Student: The target is a DUF5710 domain-containing protein from an archaeon, possibly just one domain of it: MTLNYKKSENIFVLKCSFSEKNQAKDTGFHWNPTKKWWWTKNVESASLFSGYANDATLEYLVEELKKIQKNRGF

The starting binder is this nanobody: QVQLQESGGGLVQAGGSLRLSCAASGRSISDFPMGWFRQAPGKEREFVAAIYLIGGSTNYADSVKGRFTISRDNAKNTVYLQMNSLKPEDTAVYYCAAIGLDSGGRLARYWGQGTQVTVSS

Predicted structure:
């Protein structure tokens, strides 16, 4: 299982095996039948899979989570 | 640091209901996306439900949709999982999780110790 941020499309992509598809579906990822990948724009959904992210994707997740958590600290 | 303590598990007949609680200390749950996960014997830990910061939106595993409800009470620093119409396949240890950034801005995931739910047929 891998999580990657695709900057050009502003989405998180979760690559997983067929046996793992329910993990993607249940956490709010959407299936793209043409590209054959699970995707979301939701940072909080993507953060559930942060352990499978490369360093660049993790850095982006952290930046976006700072905005979400900082705004609630008003 | 966040410490999470689950409670409310037990033995229940199929069709019954339970409410799990997850009491947090050290940090406010209003700072984190919160979730419930479960692990049955011989199986991997699986997602059950999440409640997010933006809009208070929720996601549920398909296997629990319409039966389980996640909620939070920020004043009590507690997250709940209301479980209705329980089935034997819901038997598992249920774990509460806080997912997001710690006070140092690092990505963190905090787990509780778990609470056993056993659903008899």
């Amino acid at each position: 299982m891998t999580l990657n941020y695709k900057k050009s499309e502003n989405i998180f992509v979760l690559k997983c095996s067929f046996s793992e598809k329910n993990q993607a579906k249940d956490t709010g990822f959407h299936w793209n039948p043409t590209k054959k990948w699970w995707w979301t724009k939701n940072v909080e959904s993507a953060s559930l899979f942060s352990g499978y992210a490369n360093d660049a994707t993790l850095e982006y997740l952290v930046e976006e989570l700072k905005k979400i958590q900082k705004n609630r600290g008003f | 640091q966040v410490q999470l303590q689950e409670s409310g598990g037990g033995l229940v007949q199929a069709g019954g209901s339970l409410r799990l609680s997850c009491a947090a200390s050290g940090r406010s749950i209003s700072d984190f996306p919160m979730g419930w996960f479960r692990q049955a014997p011989g199986k991997e830990r699986e997602f059950v439900a999440a409640i997010y910061l933006i809009g208070g939106s929720t996601n549920y595993a398909d296997s629990v949709k319409g039966r389980f409800t996640i909620s939070r009470d920020n004043a009590k620093n507690t997250v709940y999982l209301q479980m209705n119409s329980l089935k034997p396949e819901d038997t598992a240890v249920y774990y509460c999780a806080a997912i997001g950034l710690d006070s140092g801005g690092r990505l963190a995931r905090y787990w509780g110790q778990g609470t056993q739910v056993t659903v008899s047929s």

Where do they meet?

Tutor: Mostly on the target's helices, around Lys25 to Thr27, Glu44 to Gly51 and Leu58 to Arg72. The nanobody uses its CDR loops and some framework, and numbering is sequential along each chain. Every structure and outcome here is a computed estimate, not a measurement.

Student: One step combines Pro33→Asp, Leu53→Arg, Ile99→Glu and Leu101→Phe in the binder. On the target, Pro33 touches Glu44; Leu53, Glu44, Ile68 and Arg72; Ile99, Ser47 and Leu48; and Leu101, Val62, Leu65, Lys66 and Gln69. What happens?

Tutor: It ranks far lower than the start, with no reliable pose. Putting charges on nonpolar contacts may be costly, but no single replacement can be blamed.

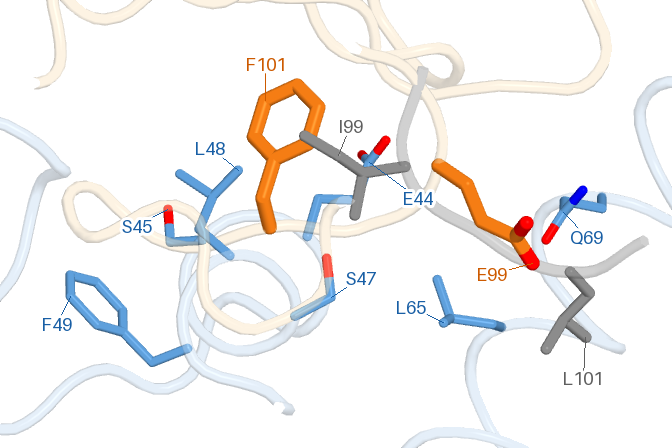
Leu101→Phe and Ile99→Glu, overlaid on the earlier pose near target Ser47, Leu48 and Leu65, with old side chains gray, new ones orange and target residues blue. Here and below, any dashes link polar atoms that lie close in one sampled model; a bond that most other predictions lack is treated as absent in the text.

Student: What about Ile54→Tyr in CDR2? The isoleucine rests against target Ile68, and its backbone hydrogen-bonds to target Glu44.

Tutor: It is predicted to impair binding greatly, and the complex becomes uncertain. A rigid aromatic ring may not fit beside Ile68.

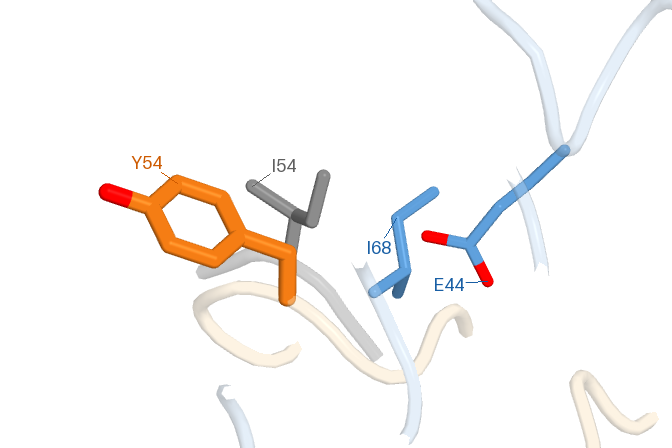
Ile54→Tyr beside target Glu44 and Ile68.

Student: In CDR3, Leu107 lies against target Leu58, Val62 and Leu65. How does Leu107→Met fare?

Tutor: It ranks far higher and becomes the best design so far. Methionine keeps Leu58 and Leu65 and trades Val62 for Ser50, while binder Asn59 loses a hydrogen bond to target Thr27. A longer, unbranched chain probably settles better between these helices.

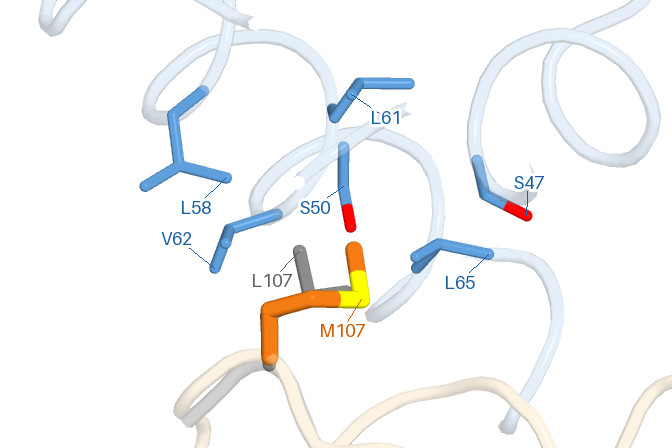
Leu107→Met among target Ser50, Leu58, Val62 and Leu65.

Student: On that design, what does Pro33→Ile do? This CDR1 proline contacts target Glu44.

Tutor: It is expected to help, and is carried forward. Isoleucine still meets Glu44. Binder Ser30 gains a backbone hydrogen bond to target Arg72 and binder Ile99 gains contact with target Ser47, although binder Asn59 and Leu101 lose contacts. Removing proline's constraint may let the loops resettle.

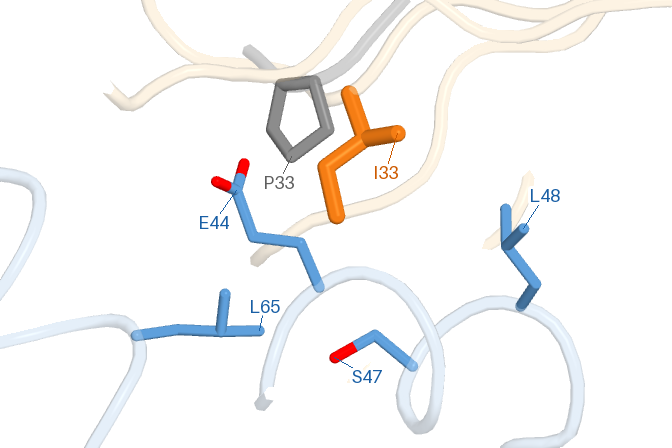
Pro33→Ile near target Glu44 and Leu48.

Student: Met107 now touches target Ser50, Leu58, Leu61 and Leu65. What if it reverts, Met107→Leu?

Tutor: That ranks far lower than the best design so far. Leucine contacts Leu61, Val62 and Leu65 but misses Ser50 and Leu58, suggesting again that methionine's reach matters.

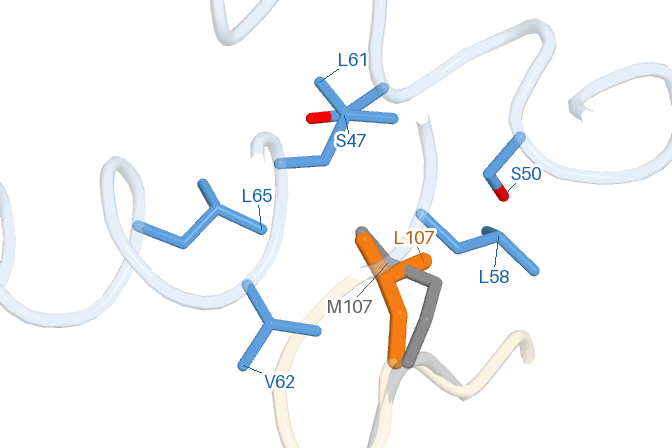
Met107→Leu among target Ser50, Leu58, Leu61 and Leu65.

Student: Take Ile33→Leu, Tyr52→Phe, Leu101→Phe and Met107→Glu together. Ile33 and Tyr52 touch target Glu44, and Tyr52 hydrogen-bonds to target Ser45. Leu101 and Met107 cover the target's stretch around Leu65.

Tutor: The set is expected to hurt badly, and it yields no dependable pose. A carboxylate among the target's leucines is a plausible cause, but this step doesn't isolate it.

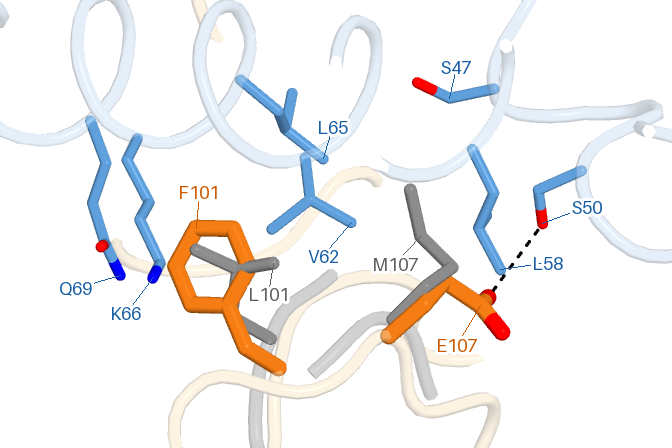
Met107→Glu and Leu101→Phe near target Leu58, Val62, Leu65 and Lys66.

Student: Asp31 in CDR1 hydrogen-bonds to target Gln69 through its backbone. Does Asp31→Leu matter?

Tutor: The ranking hardly moves, so Asp31 stays. Leucine keeps the bond and adds contact with target Phe74. A backbone bond needs no particular side chain, which may explain the tolerance.

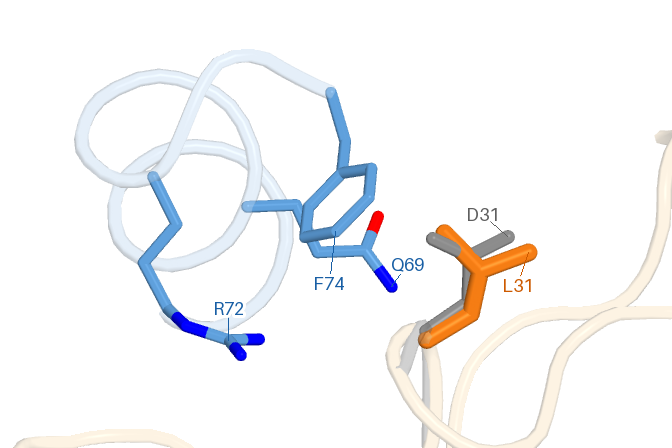
Asp31→Leu near target Gln69, Arg72 and Phe74.

Student: And Ile54→Val, at the residue touching target Glu44 and Ile68?

Tutor: Predicted binding is essentially unchanged, and isoleucine stays. Valine makes the same contacts, so the extra carbon seems dispensable.

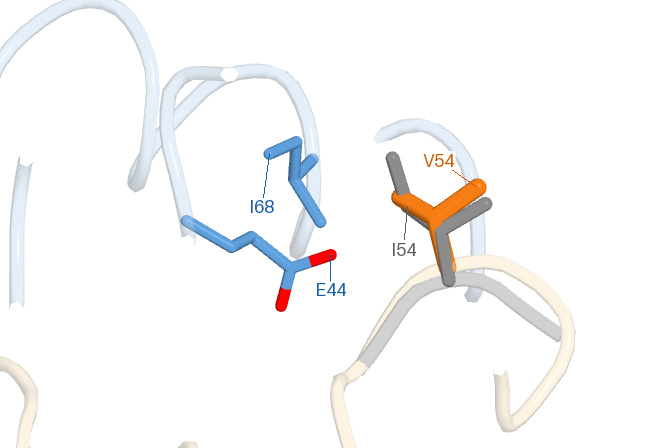
Ile54→Val beside target Glu44 and Ile68.

Student: Leu101 in CDR3 sits against target Val62, Leu65 and Lys66. What comes of Leu101→Glu?

Tutor: It is predicted to impair binding severely. Glutamate forms a salt bridge with Lys66 and keeps Val62, but loses Leu65. Elsewhere, binder Ala50 meets target Leu48, and the binder's own Glu44 nears the like-charged target Glu20. The salt bridge probably cannot repay the lost hydrophobic cover.

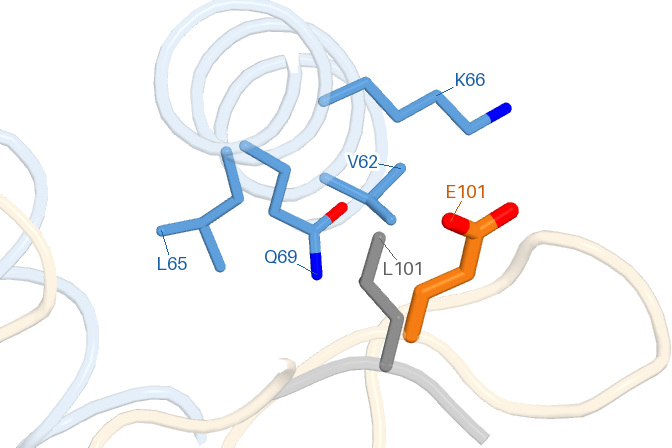
Leu101→Glu near target Val62, Leu65 and Lys66.

Student: How about Ile54→Met, again next to target Glu44 and Ile68?

Tutor: It ranks about level and isn't adopted. Both the backbone bond and the Ile68 contact persist. The position appears to accept various nonpolar chains, though not tyrosine's ring.

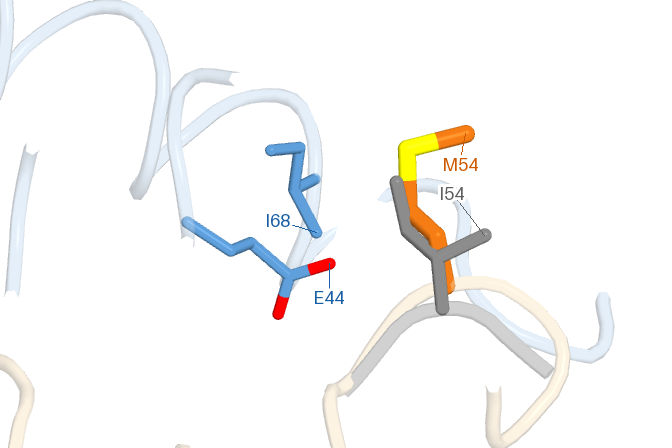
Ile54→Met beside target Glu44 and Ile68.

Student: Ile99 in CDR3 leans on target Ser47. What does Ile99→Gly do?

Tutor: The design ranks far lower, and its placement is unreliable. Losing the side chain may leave a gap and make the loop floppier.

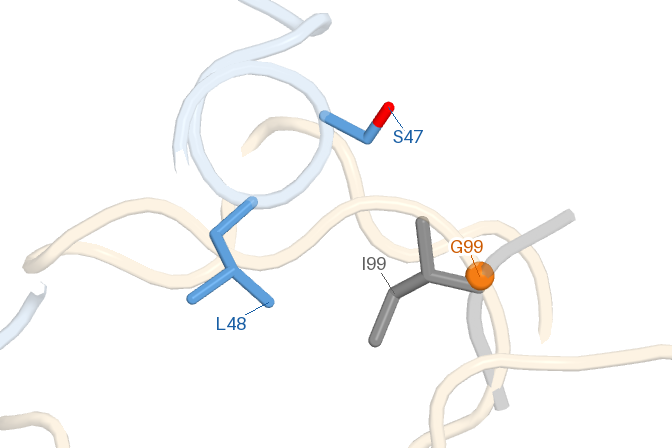
Ile99→Gly overlaid on the earlier pose, near target Ser47 and Leu48.

Student: Arg109, also in CDR3, hydrogen-bonds to the backbone of target Leu48. What about Arg109→Tyr?

Tutor: It is expected to hurt. Yet tyrosine hydrogen-bonds to the target backbone at Ser47, Leu48, Ser50 and Gly51, and to Ser50's side chain. These contacts don't explain the drop, so be wary of judging by hydrogen bonds alone.

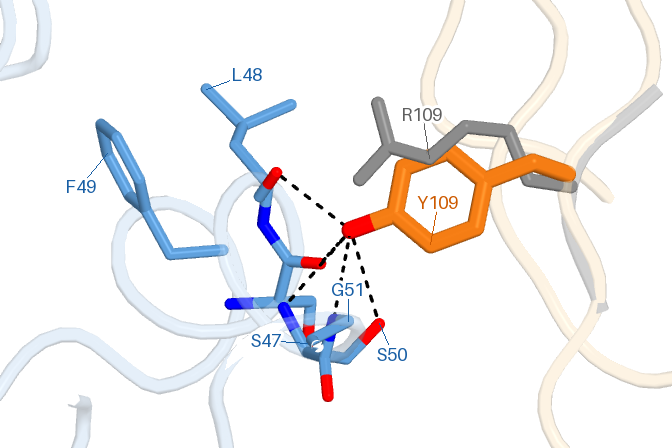
Arg109→Tyr beside target Ser47 through Gly51.

Student: Consider Ser30→Trp, Ile33→Gly, Tyr52→Asn and Leu101→Met. On the target, Ser30's backbone bonds to Arg72, Ile33 touches Glu44, Tyr52 meets Glu44 and Ser45, and Leu101 covers Val62, Leu65 and Lys66.

Tutor: Together they rank far lower, without a trustworthy pose. Shrinking residues 33 and 52 could hollow out the contact around Glu44, but the other replacements may contribute.

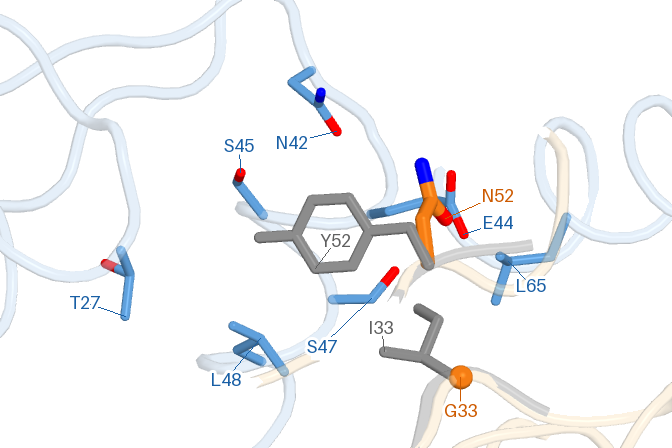
Tyr52→Asn and Ile33→Gly overlaid on the earlier pose, near target Glu44, Ser45 and Leu48.

Student: Ala50 in CDR2 only grazes target Leu48. What is the prediction for Ala50→Leu?

Tutor: It is predicted to impair binding greatly, and no clear arrangement emerges. A light contact needn't mean spare room, and leucine probably crowds its neighbours.

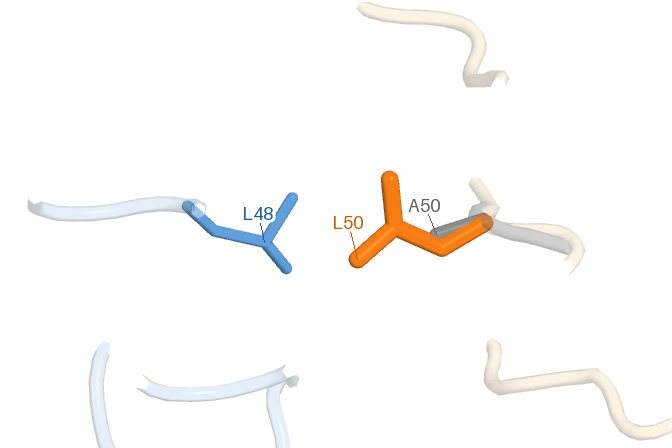
Ala50→Leu overlaid on the earlier pose, beside target Leu48.

Student: And Met107→Thr, where methionine spans target Ser50, Leu58, Leu61 and Leu65?

Tutor: That ranks far lower, leaving the pose in doubt. Threonine is short, branched and partly polar, so it presumably cannot fill the space methionine does.

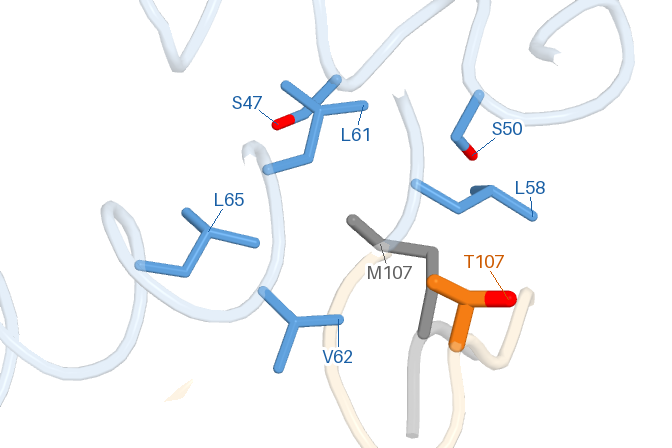
Met107→Thr overlaid on the earlier pose, among target Ser50, Leu58, Leu61 and Leu65.

Student: Another step joins Asp31→Leu, Tyr52→Phe, Asn59→Lys and Arg109→His. On the target, Asp31 bonds to Gln69, Tyr52 meets Glu44 and Ser45, Asn59 just brushes Asp26 to Gly28 and Ser45, and Arg109 bonds to Leu48's backbone.

Tutor: This is predicted to improve binding and becomes the best design so far. Leu31 keeps the backbone bond. Phe52 gives up the hydrogen bond to Ser45 but lies against Glu44, Ser45 and Leu48. Lys59 rests on Thr27 and Gly28, and His109 hydrogen-bonds to Ser50. Closer packing may be the reason, but no replacement can claim the credit alone.

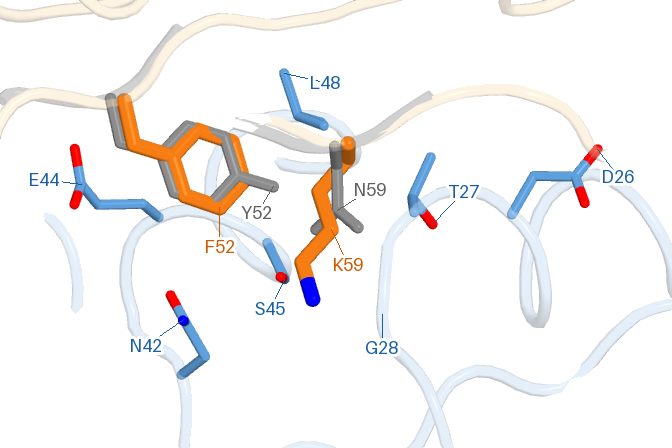
Tyr52→Phe and Asn59→Lys near target Thr27, Gly28, Glu44, Ser45 and Leu48.

Student: In that design, Ile99 touches target Ser47 and Leu48. What does Ile99→Val change?

Tutor: The ranking is much the same, so isoleucine remains. Valine keeps Ser47 and loses Leu48. Unlike glycine, a small branched side chain seems sufficient.

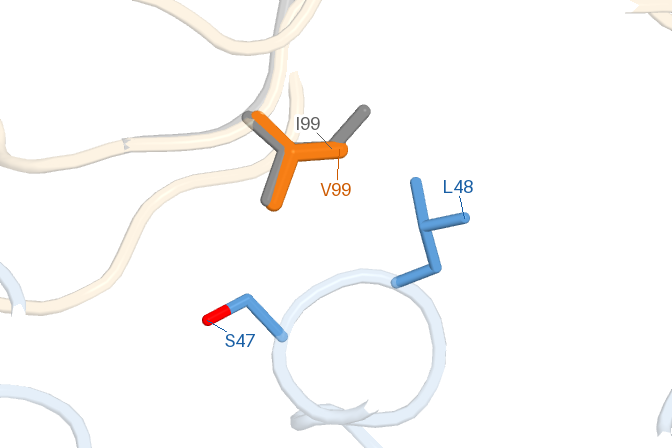
Ile99→Val beside target Ser47 and Leu48.

Student: And Phe52→Tyr, with the ring against target Glu44, Ser45 and Leu48?

Tutor: No real change in binding is predicted, and phenylalanine stays. Tyrosine keeps those contacts and adds hydrogen bonds to Ser45 and the backbone of target Thr27. The hydroxyl seems optional, perhaps because its bonds merely replace ones to water.

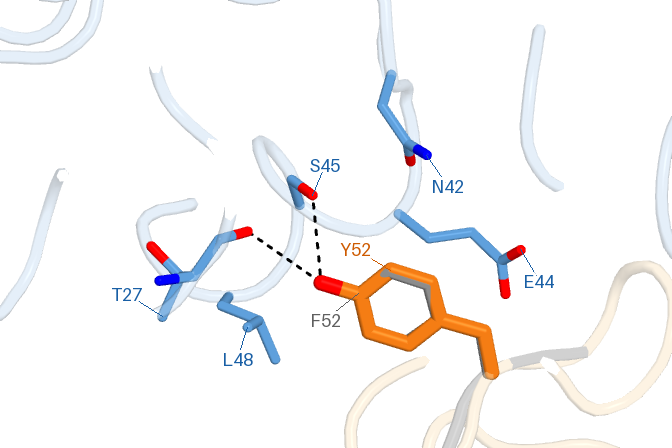
Phe52→Tyr near target Thr27, Glu44, Ser45 and Leu48.

Student: Which design is best overall?

Tutor: The one carrying Asp31→Leu, Pro33→Ile, Tyr52→Phe, Asn59→Lys, Leu107→Met and Arg109→His. It ranks far higher than the start, and its interface is predicted with confidence: QVQLQESGGGLVQAGGSLRLSCAASGRSISLFIMGWFRQAPGKEREFVAAIFLIGGSTKYADSVKGRFTISRDNAKNTVYLQMNSLKPEDTAVYYCAAIGLDSGGRMAHYWGQGTQVTVSS

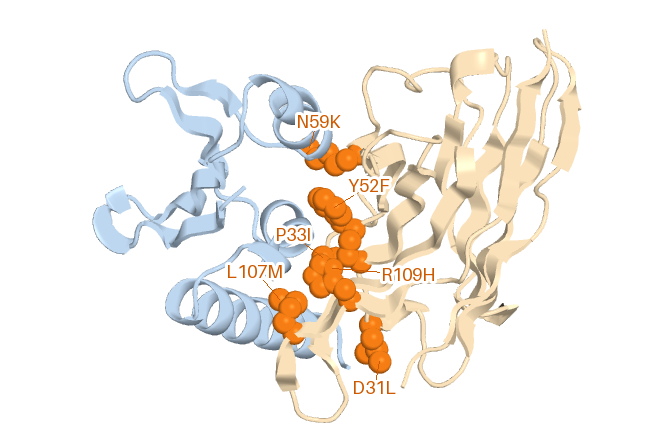
The final complex, with the target pale blue, the binder pale orange and side chains that differ from the start as orange spheres.

Student: So what does this target want from a binder?

Tutor: The predictions favor nonpolar CDR3 side chains over the target's helical patch from Leu58 to Leu65. That means methionine at binder position 107, rather than leucine or threonine, and leucine at 101, rather than glutamate. Position 99 takes isoleucine or valine against target Ser47.

Around target Glu44, they favor isoleucine over proline at 33, and accept phenylalanine or tyrosine at 52. Position 54 takes isoleucine, valine or methionine against target Ile68. Lys59 and His109 belong to the best combination, though their separate worth is unknown.

Binder backbone at 30, 31, 53 and 54 supplies hydrogen bonds to target Arg72, Gln69 and Glu44. Framework Phe47, Ala61 and Asp62 meet target Lys25 to Thr27, but were never varied.

The predictions argue against leucine's bulk at 50, tyrosine at 54 or 109, glycine at 99, and giving up hydrophobic contact for a salt bridge at 101.